The target was a bacterial polyketide cyclase, or possibly one domain of it. Its site combined a helical face running from K113 to N131 with neighboring loops and strands, including P32–G33, L50–K54 and P78–P80.

Target sequence: MPEVSVTTEFKAPAATVWAAVGDFCGIGKWLPGIQRVEAENEGKRRRVVLPDGKAVVEDEVSRDEAAMSLSYRVVEGPMPFTGYVSTISVRPEASGCSVHWVGKFTPIGPEEKVARLVKGIYGSAMAGLKNYLGES

The starting 86-residue minibinder: DDEEFDELVDLFFELIDEADDKGEPKLTAALNYLLAILLYAYAEIKKSSDGGGDDDDDKEFFEFFEDVIESLAKEMEEVEKRKKQQ

Folding the sequences together gives this model.
């Protein structure tokens, strides 16, 4: 089962970055390339509406505020994988913080292409987060 | 067919790499999501073809995504023109 990860450095304090990343249903404030995000299940499910109007539906499965970490799964959507579980976390550093985004999944179709796609989605999302925080 | 699919996926990755290199995260993200849909949809078509497939579905599939690629390539050219005018 492939695992994909991206680590991105930020100048902002960990708490500032976690306020954005840890806002599960508020991801639309910084996630680029989508129409909108709709909250369901009292904030435990987000419906990420793609440019074509289809949605990727994701459930938060665990959260640790002290560790600045949350995990979620994809429960529905036109994605080329199954069993997708992911963890995004923020770690304080000497002069800012780092964000660690890890996904595990069973690819549908060519494994290398699907893994490259997922890593690309994480990369463009982190670029959007940097823009949102004024670190571009 | 599988060769056409591979070529189309490669074109998407080329566009994604270009958008990323030019610092266009909104376009890069949109391209990534469209590629996800392409990969997902082709897997569904391959399931159908084992049951005595419909060649019209394959043709429409590739024509649609080729049109999408062409439109996005034009959009990237327009973004580049705007940057040079600033």
């Amino acid at each position: 089962m492939p695992e994909v990860s991206v680590t991105t450095e930020f100048k902002a304090p960990a708490a500032t970055v976690w306020a954005a990343v840890g806002d599960f249903c508020g991801i639309g404030k910084w996630l680029p390339g989508i129409q909108r995000v709709e909250a369901e299940n009292e904030g435990k499910r987000r419906r990420v509406v793609l440019p074509d109007g289809k949605a990727v539906v994701e459930d938060e499965v665990s959260r640790d505020e002290a560790a600045m970490s949350l995990s979620y799964r994809v429960v529905e959507g036109p994605m080329p994988f199954t069993g997708y579980v992911s963890t995004i976390s923020v770690r304080p550093e000497a002069s800012g913080c780092s964000v660690h985004w890890v996904g595990k999944f069973t690819p549908i179709g060519p494994e290398e292409k699907v893994a490259r796609l997922v890593k690309g989605i994480y990369g463009s999302a982190m670029a959007g987060l940097k823009n949102y925080l004024g670190e571009s | 067919d599988d060769e056409e699919f591979d070529e189309l996926v490669d074109l998407f990755f080329e566009l994604i790499d270009e958008a990323d290199d030019k610092g266009e995260p909104k376009l890069t993200a949109a391209l990534n999501y469209l590629l996800a849909i392409l990969l997902y949809a082709y897997a569904e078509i391959k399931k159908s073809s084992d049951g005595g497939g419909d060649d019209d579905d394959d043709k429409e599939f590739f024509e649609f995504f080729e049109d999408v690629i062409e439109s996005l390539a034009k959009e990237m050219e327009e973004v580049e023109k705007r940057k040079k005018q600033q």

All structures and binding outcomes here were computed, not measured.

Binder helix 1 lay against the target's K113 and R116, while helix 2 ran from the target's A127 and P32 across L117 and I121 to P80. Each mutant was built on, and compared with, the best design so far, called the working design.

## Mutant 1

With D17A, A30G, A36V and L39Q, predicted affinity fell sharply, and no reliable complex emerged. D17 had formed a salt bridge with target R116, and L39 had rested on target P80. Losing that charge pair and making a nonpolar contact polar were both plausible costs.

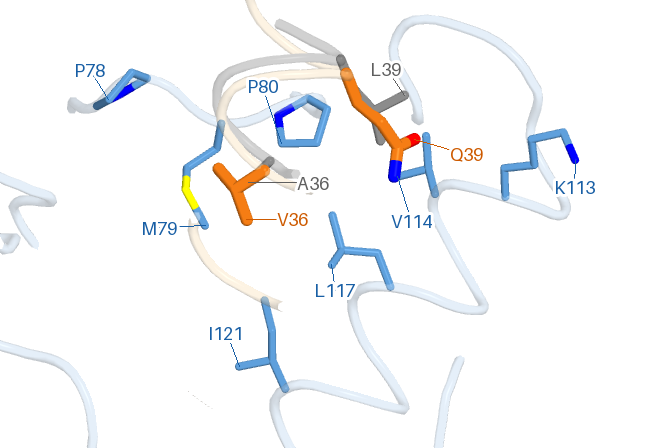
A36V and L39Q near target M79, P80 and L117, with old side chains gray, new ones orange and target residues blue. The close-ups each come from a single predicted structure, whose polar contacts are dashed; the text counts only contacts that most of the models share.

## Mutant 2

F13N, P25I, Y33I and Y40S left predicted binding about the same. I25 reached target P32 and N131, and S40 hydrogen-bonded to the backbone of target P78 and M79. However, N13 lost target K113 and I33 lost target I34 and I121, so gains and losses may have cancelled.

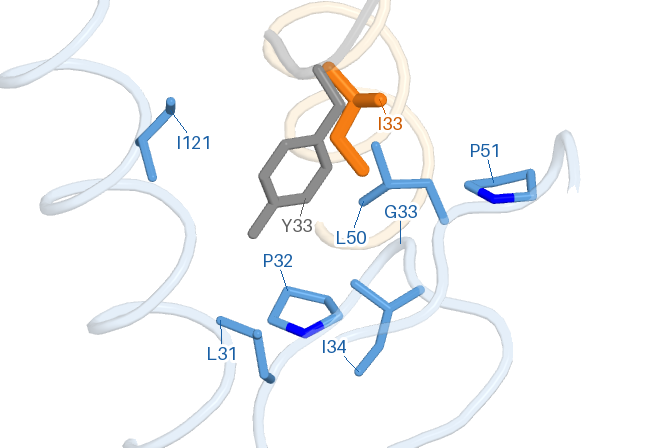
Y33I beside target G33, I34, L50, P51 and I121.

## Mutant 3

P25I, L31I, Y40S and K46Q raised predicted affinity, and this became the working design. Proline 25 had met only target A127, whereas isoleucine also covered P32 and N131, plausibly burying more surface. S40 stayed against target P78, and residues 31 and 46 made no lasting contact. P25I and Y40S had also appeared in mutant 2, so they did not guarantee a gain.

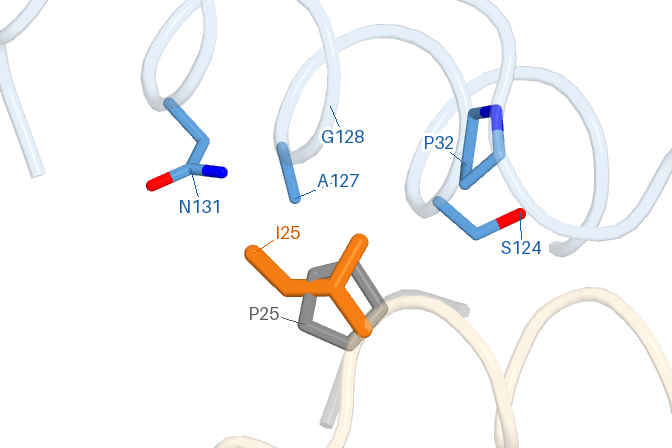
P25I among target P32, A127 and N131.

## Mutant 4

Predicted binding was far weaker with V9Y, D17M, S40P and A43F, which gave no dependable model of the complex. Proline probably disrupted helix 2 beside target P78, although the lost salt bridge to target R116 or the added aromatic bulk could also have contributed.

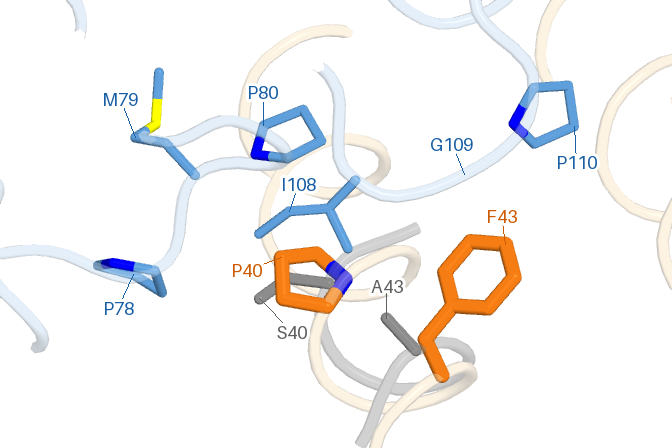
S40P and A43F near target P78–P80 and I108–P110.

## Mutant 5

F13Y and L35K caused a large fall in predicted affinity, leaving the binder's placement uncertain. Both original residues had touched target L117. Lysine likely suited that hydrophobic patch poorly, especially with the target's positive K113 and R116 nearby, but its effect could not be separated from tyrosine's.

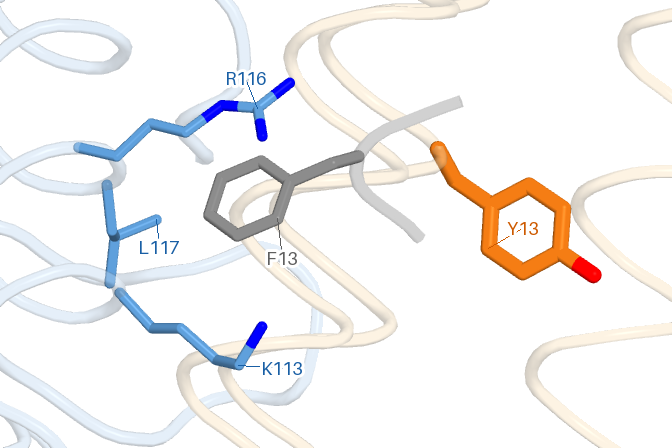
F13Y, overlaid on the earlier pose, beside target K113, R116 and L117.

## Mutant 6

V9I, L35V, A36F and A43G weakened predicted binding. F36 reached well beyond alanine's contact with target M79, to L50, V56, F81 and I121 among others, while I9 and V35 kept their partners. The extra contacts did not explain the decline; crowding, or a helix loosened by valine and glycine, might have.

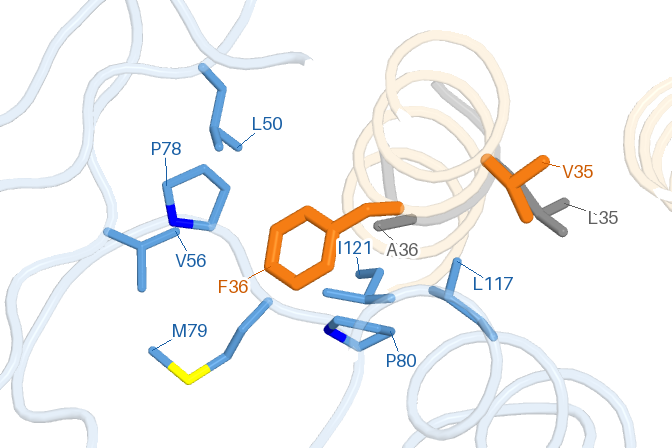
A36F and L35V facing target L50, M79, L117 and I121.

## Mutant 7

Predicted affinity held steady with F13D and A29I. Aspartate traded the ring's contacts with target K113, R116 and L117 for a salt bridge to R116, and I29 added target S124 to its P32 contact. The substitutions were not carried forward.

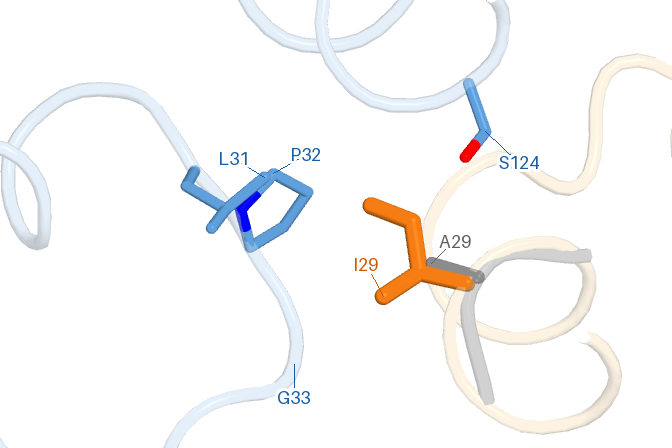
A29I between target P32 and S124.

## Mutant 8

F13S and Y33F made little difference to predicted binding. S13 had no persistent contact, and the salt bridges from binder D10 and D17 disappeared, while F33 added target P51 and I121. Either the F13 ring was dispensable here or better packing at 33 compensated.

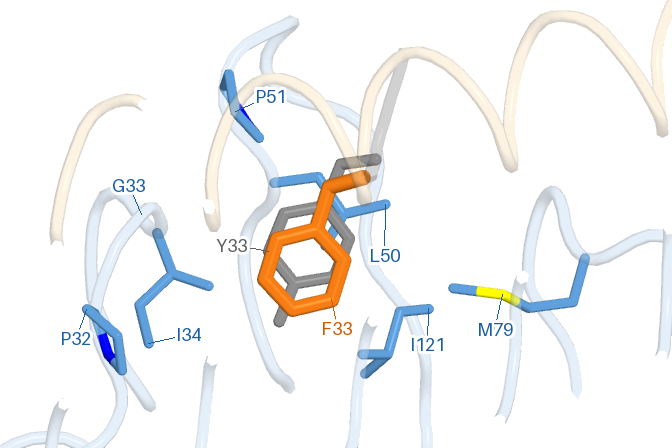
Y33F near target I34, L50, P51 and I121.

## Mutant 9

Predicted binding grew stronger with K26L and G53K, and both entered the working design. Lysine 26 had only grazed target P32 and G33, whereas leucine settled against the proline ring, a good nonpolar match. Binder Y33 also gained contact with target P51 and a hydrogen bond to D52. Binder loop residue 53 made no steady contact, but an indirect contribution remained possible.

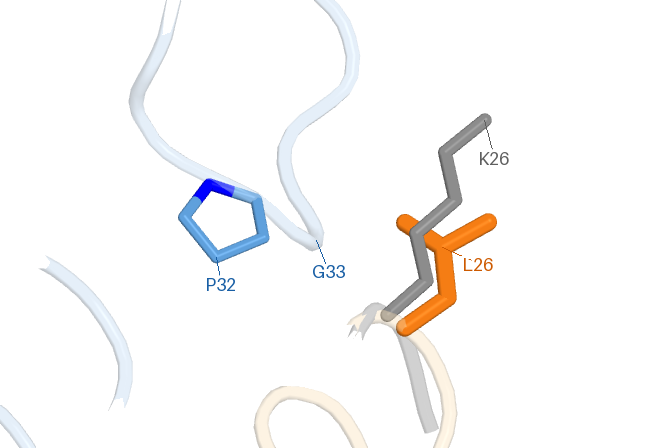
K26L beside target P32 and G33.

## Mutant 10

A36I and I37H lowered predicted affinity. I36 pressed against target M79, L117 and I121, where alanine had made only light contacts, and H37 merely brushed target D52 and K54. Binder Y33 lost its hydrogen bond to D52, suggesting that the substitutions had disturbed helix 2's seating.

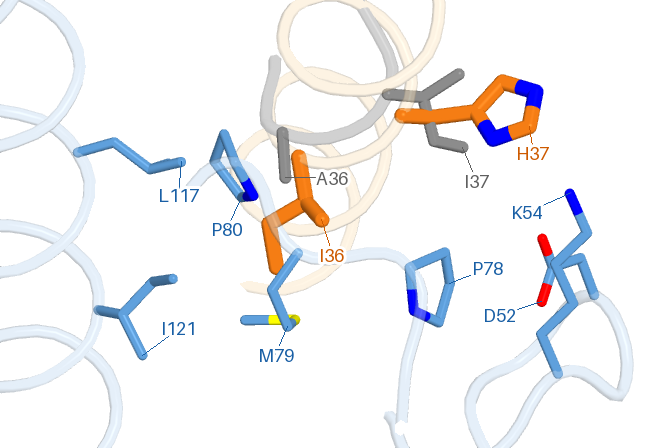
A36I and I37H near target D52, K54, M79 and L117.

## Mutant 11

F5A, T28L, Y33I and L39V sent predicted affinity steeply down, and no convincing complex formed. F5 had covered target P110 and K113, Y33 had spanned the target's L50–D52 and P78–M79, and L39 had sat among target P80, K113, V114 and L117. Shrinking them together probably removed too much packing.

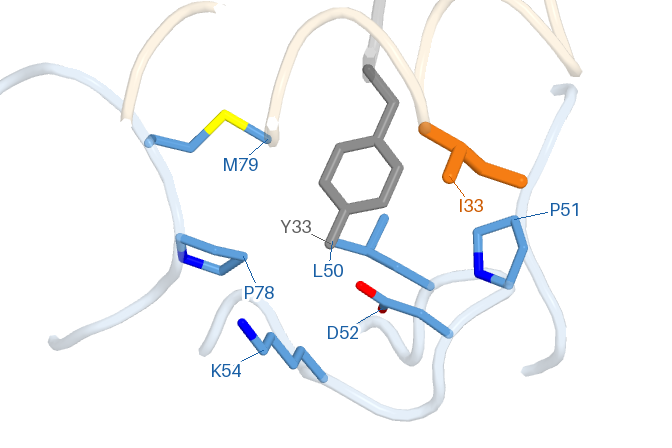
Y33I, overlaid on the earlier pose, near target L50–D52, P78 and M79.

## Mutant 12

For I25N, L39M, S40A and Y42R, predicted binding was weaker. N25 lost target N131 and M39 lost target L117, while binder Y33's hydrogen bond to target D52 vanished. A40's closer contact with target P78 and M79 apparently did not compensate, and R42 stayed off the interface.

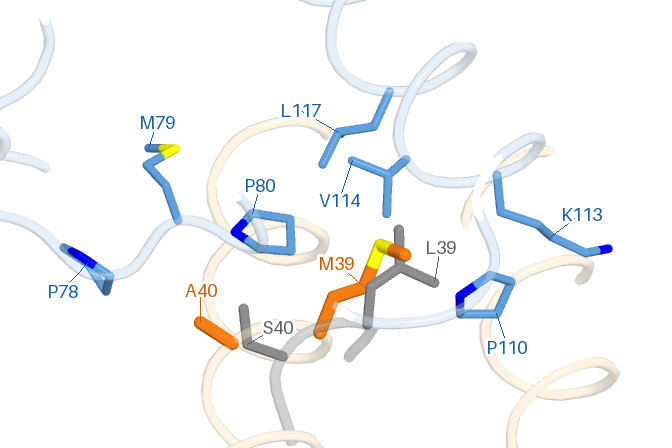
L39M and S40A near target P78–P80, V114 and L117.

## Mutant 13

N32V and K47I produced no clear change in predicted affinity. Valine kept target I121 and exchanged L117 for G120, while residue 47 had no stable partner. Position 32 therefore seemed not to need a polar group, though the working design kept asparagine.

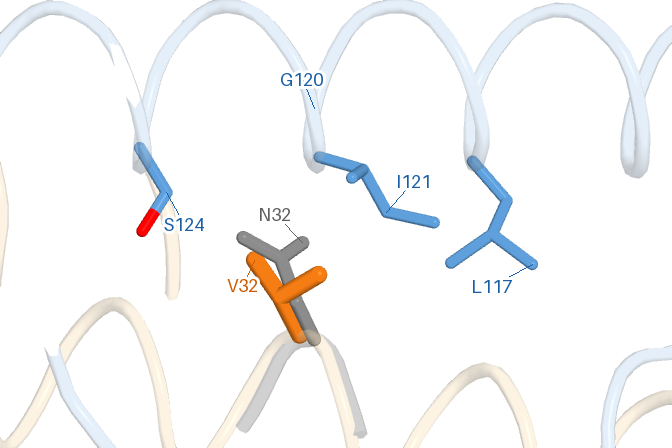
N32V against target L117, G120 and I121.

## Mutant 14

F13K and A36G made predicted binding much weaker and changed the binder's pose. K13 lost the ring's contacts with target R116 and L117, and G36 now lay loosely near target G33 and P51. Since asparagine, aspartate and serine had been tolerated at 13, charge repulsion or glycine's helix destabilization seemed likelier than loss of the ring alone.

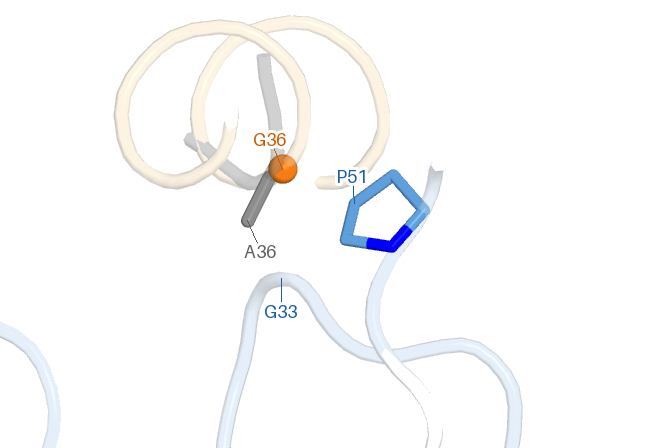
A36G near target G33 and P51, with the old binder overlaid on the new pose.

## Mutant 15

Predicted affinity dropped heavily with D6A, F13W, L26D and A43R. W13 kept target R116 and L117, R43 met target I108 and G109, and D26 swapped packing against target P32 for a backbone hydrogen bond to G33. The salt bridges from binder D6 to target K113 and binder D17 to target R116 both disappeared, which may have outweighed the new contacts.

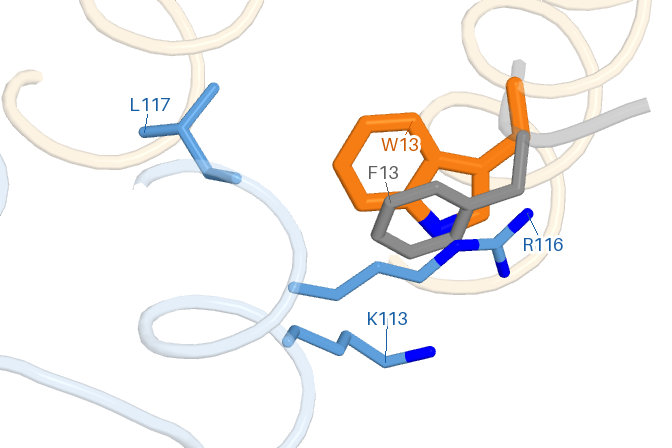
F13W beside target K113, R116 and L117.

## Mutant 16

V9W, Y33K, I37Y and L39Y greatly weakened predicted binding, and the complex could not be modelled reliably. Lysine replaced the ring that had lain against target L50, P51 and M79, while larger aromatics may have crowded target K113 and P80.

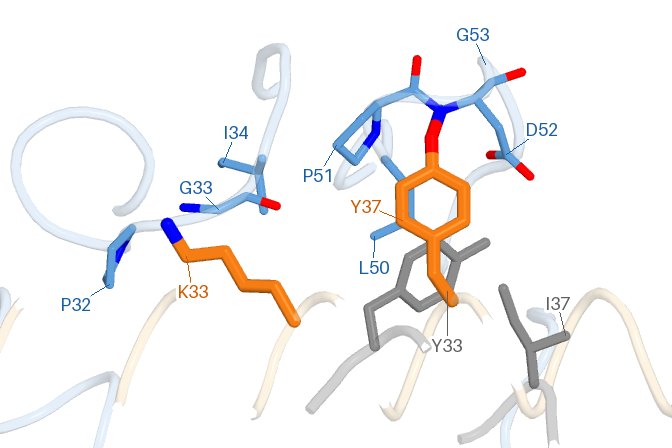
Y33K and I37Y near target I34, L50, P51 and D52.

## Mutant 17

With I25M, A29S, N32V and A36V, predicted affinity was far lower. M25 lost target A127, S29 put a hydroxyl beside target P32, and V36 pressed on target M79 and L117. Binder L26 left target P32, and the salt bridge from binder D17 broke. N32V had been tolerated earlier, pointing to the other substitutions or their combination.

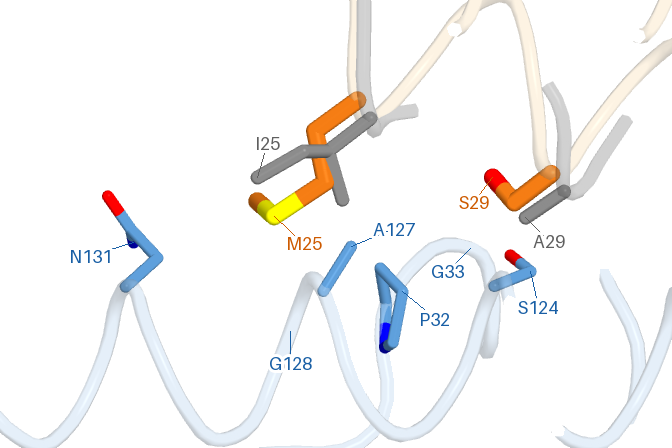
I25M and A29S around target P32, A127 and N131.

## Mutant 18

V9T, F13Y, I25A and L39E brought a steep fall in predicted affinity, with no trustworthy placement of the binder. Alanine probably could not span target P32, A127 and N131, and glutamate put a charge where leucine had met target P80, V114 and L117.

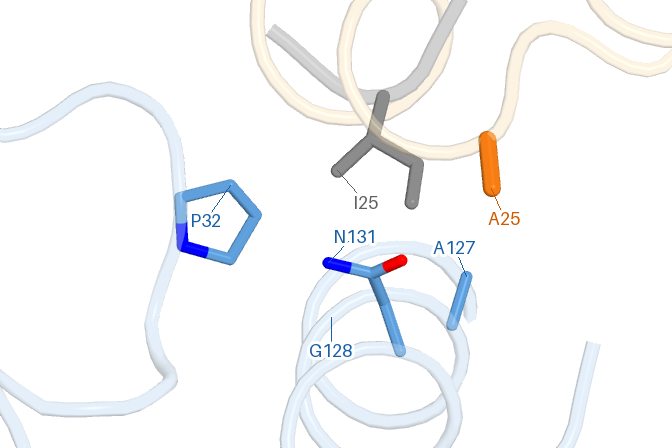
I25A near target P32, A127 and N131.

## Mutant 19

Predicted binding was much weaker for D6M, V9Y, N32A and A43M, which yielded no credible complex. Methionine could not preserve D6's salt bridge to target K113, tyrosine may have crowded that lysine, and A32 offered less surface to target L117 and I121.

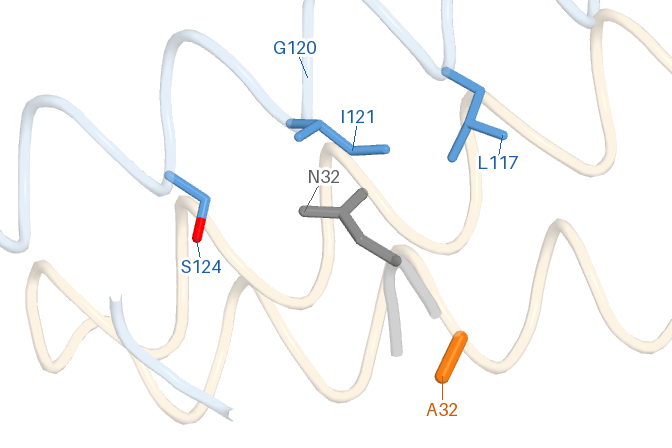
N32A, overlaid on the earlier pose, near target L117, G120 and I121.

## The final design

Mutant 9 was the best overall, carrying P25I, K26L, L31I, Y40S, K46Q and G53K. Its interface was modelled with confidence, and its predicted binding was far stronger than the starting design's.

Final sequence: DDEEFDELVDLFFELIDEADDKGEILLTAAINYLLAILLSAYAEIQKSSDGGKDDDDDKEFFEFFEDVIESLAKEMEEVEKRKKQQ

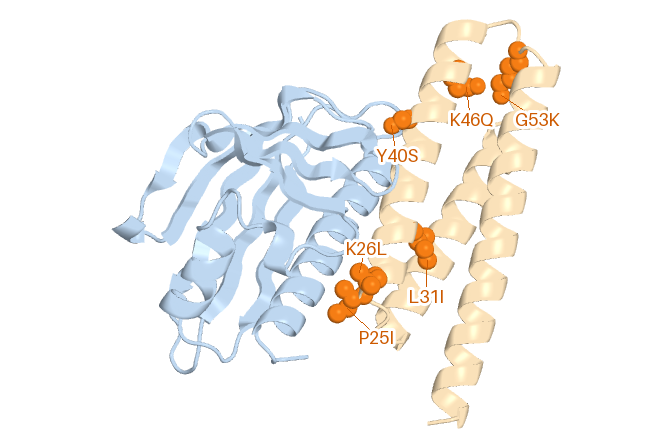
The final complex, with the target pale blue, the binder pale orange and side chains that differ from the start as orange spheres.

Because substitutions always came in groups, the preferences at individual positions remained inferences. On helix 2, the predictions favored nonpolar residues around target P32: I25, which also reached A127 and N131, with L26 and A29. They favored leucines at 35 and 39 against target L117, with L39 also covering P80 and V114. Binder Y33 spanned target L50, P51 and M79 and hydrogen-bonded to D52, although earlier designs tolerated other hydrophobic residues there. Position 32 accepted asparagine or valine against target I121, and position 36 did best as alanine.

On helix 1, the predictions favored acidic D6 and D17 opposite target K113 and R116, with F5 and a compact V9 against K113. Position 13 tolerated phenylalanine or smaller polar or acidic residues. The features to avoid, all seen in mutants with weaker predicted binding, were lysine at 13, 33 or 35, aromatic bulk at 9, larger residues at 36, replacements for L39, and glycine or proline within the binding stretch of helix 2.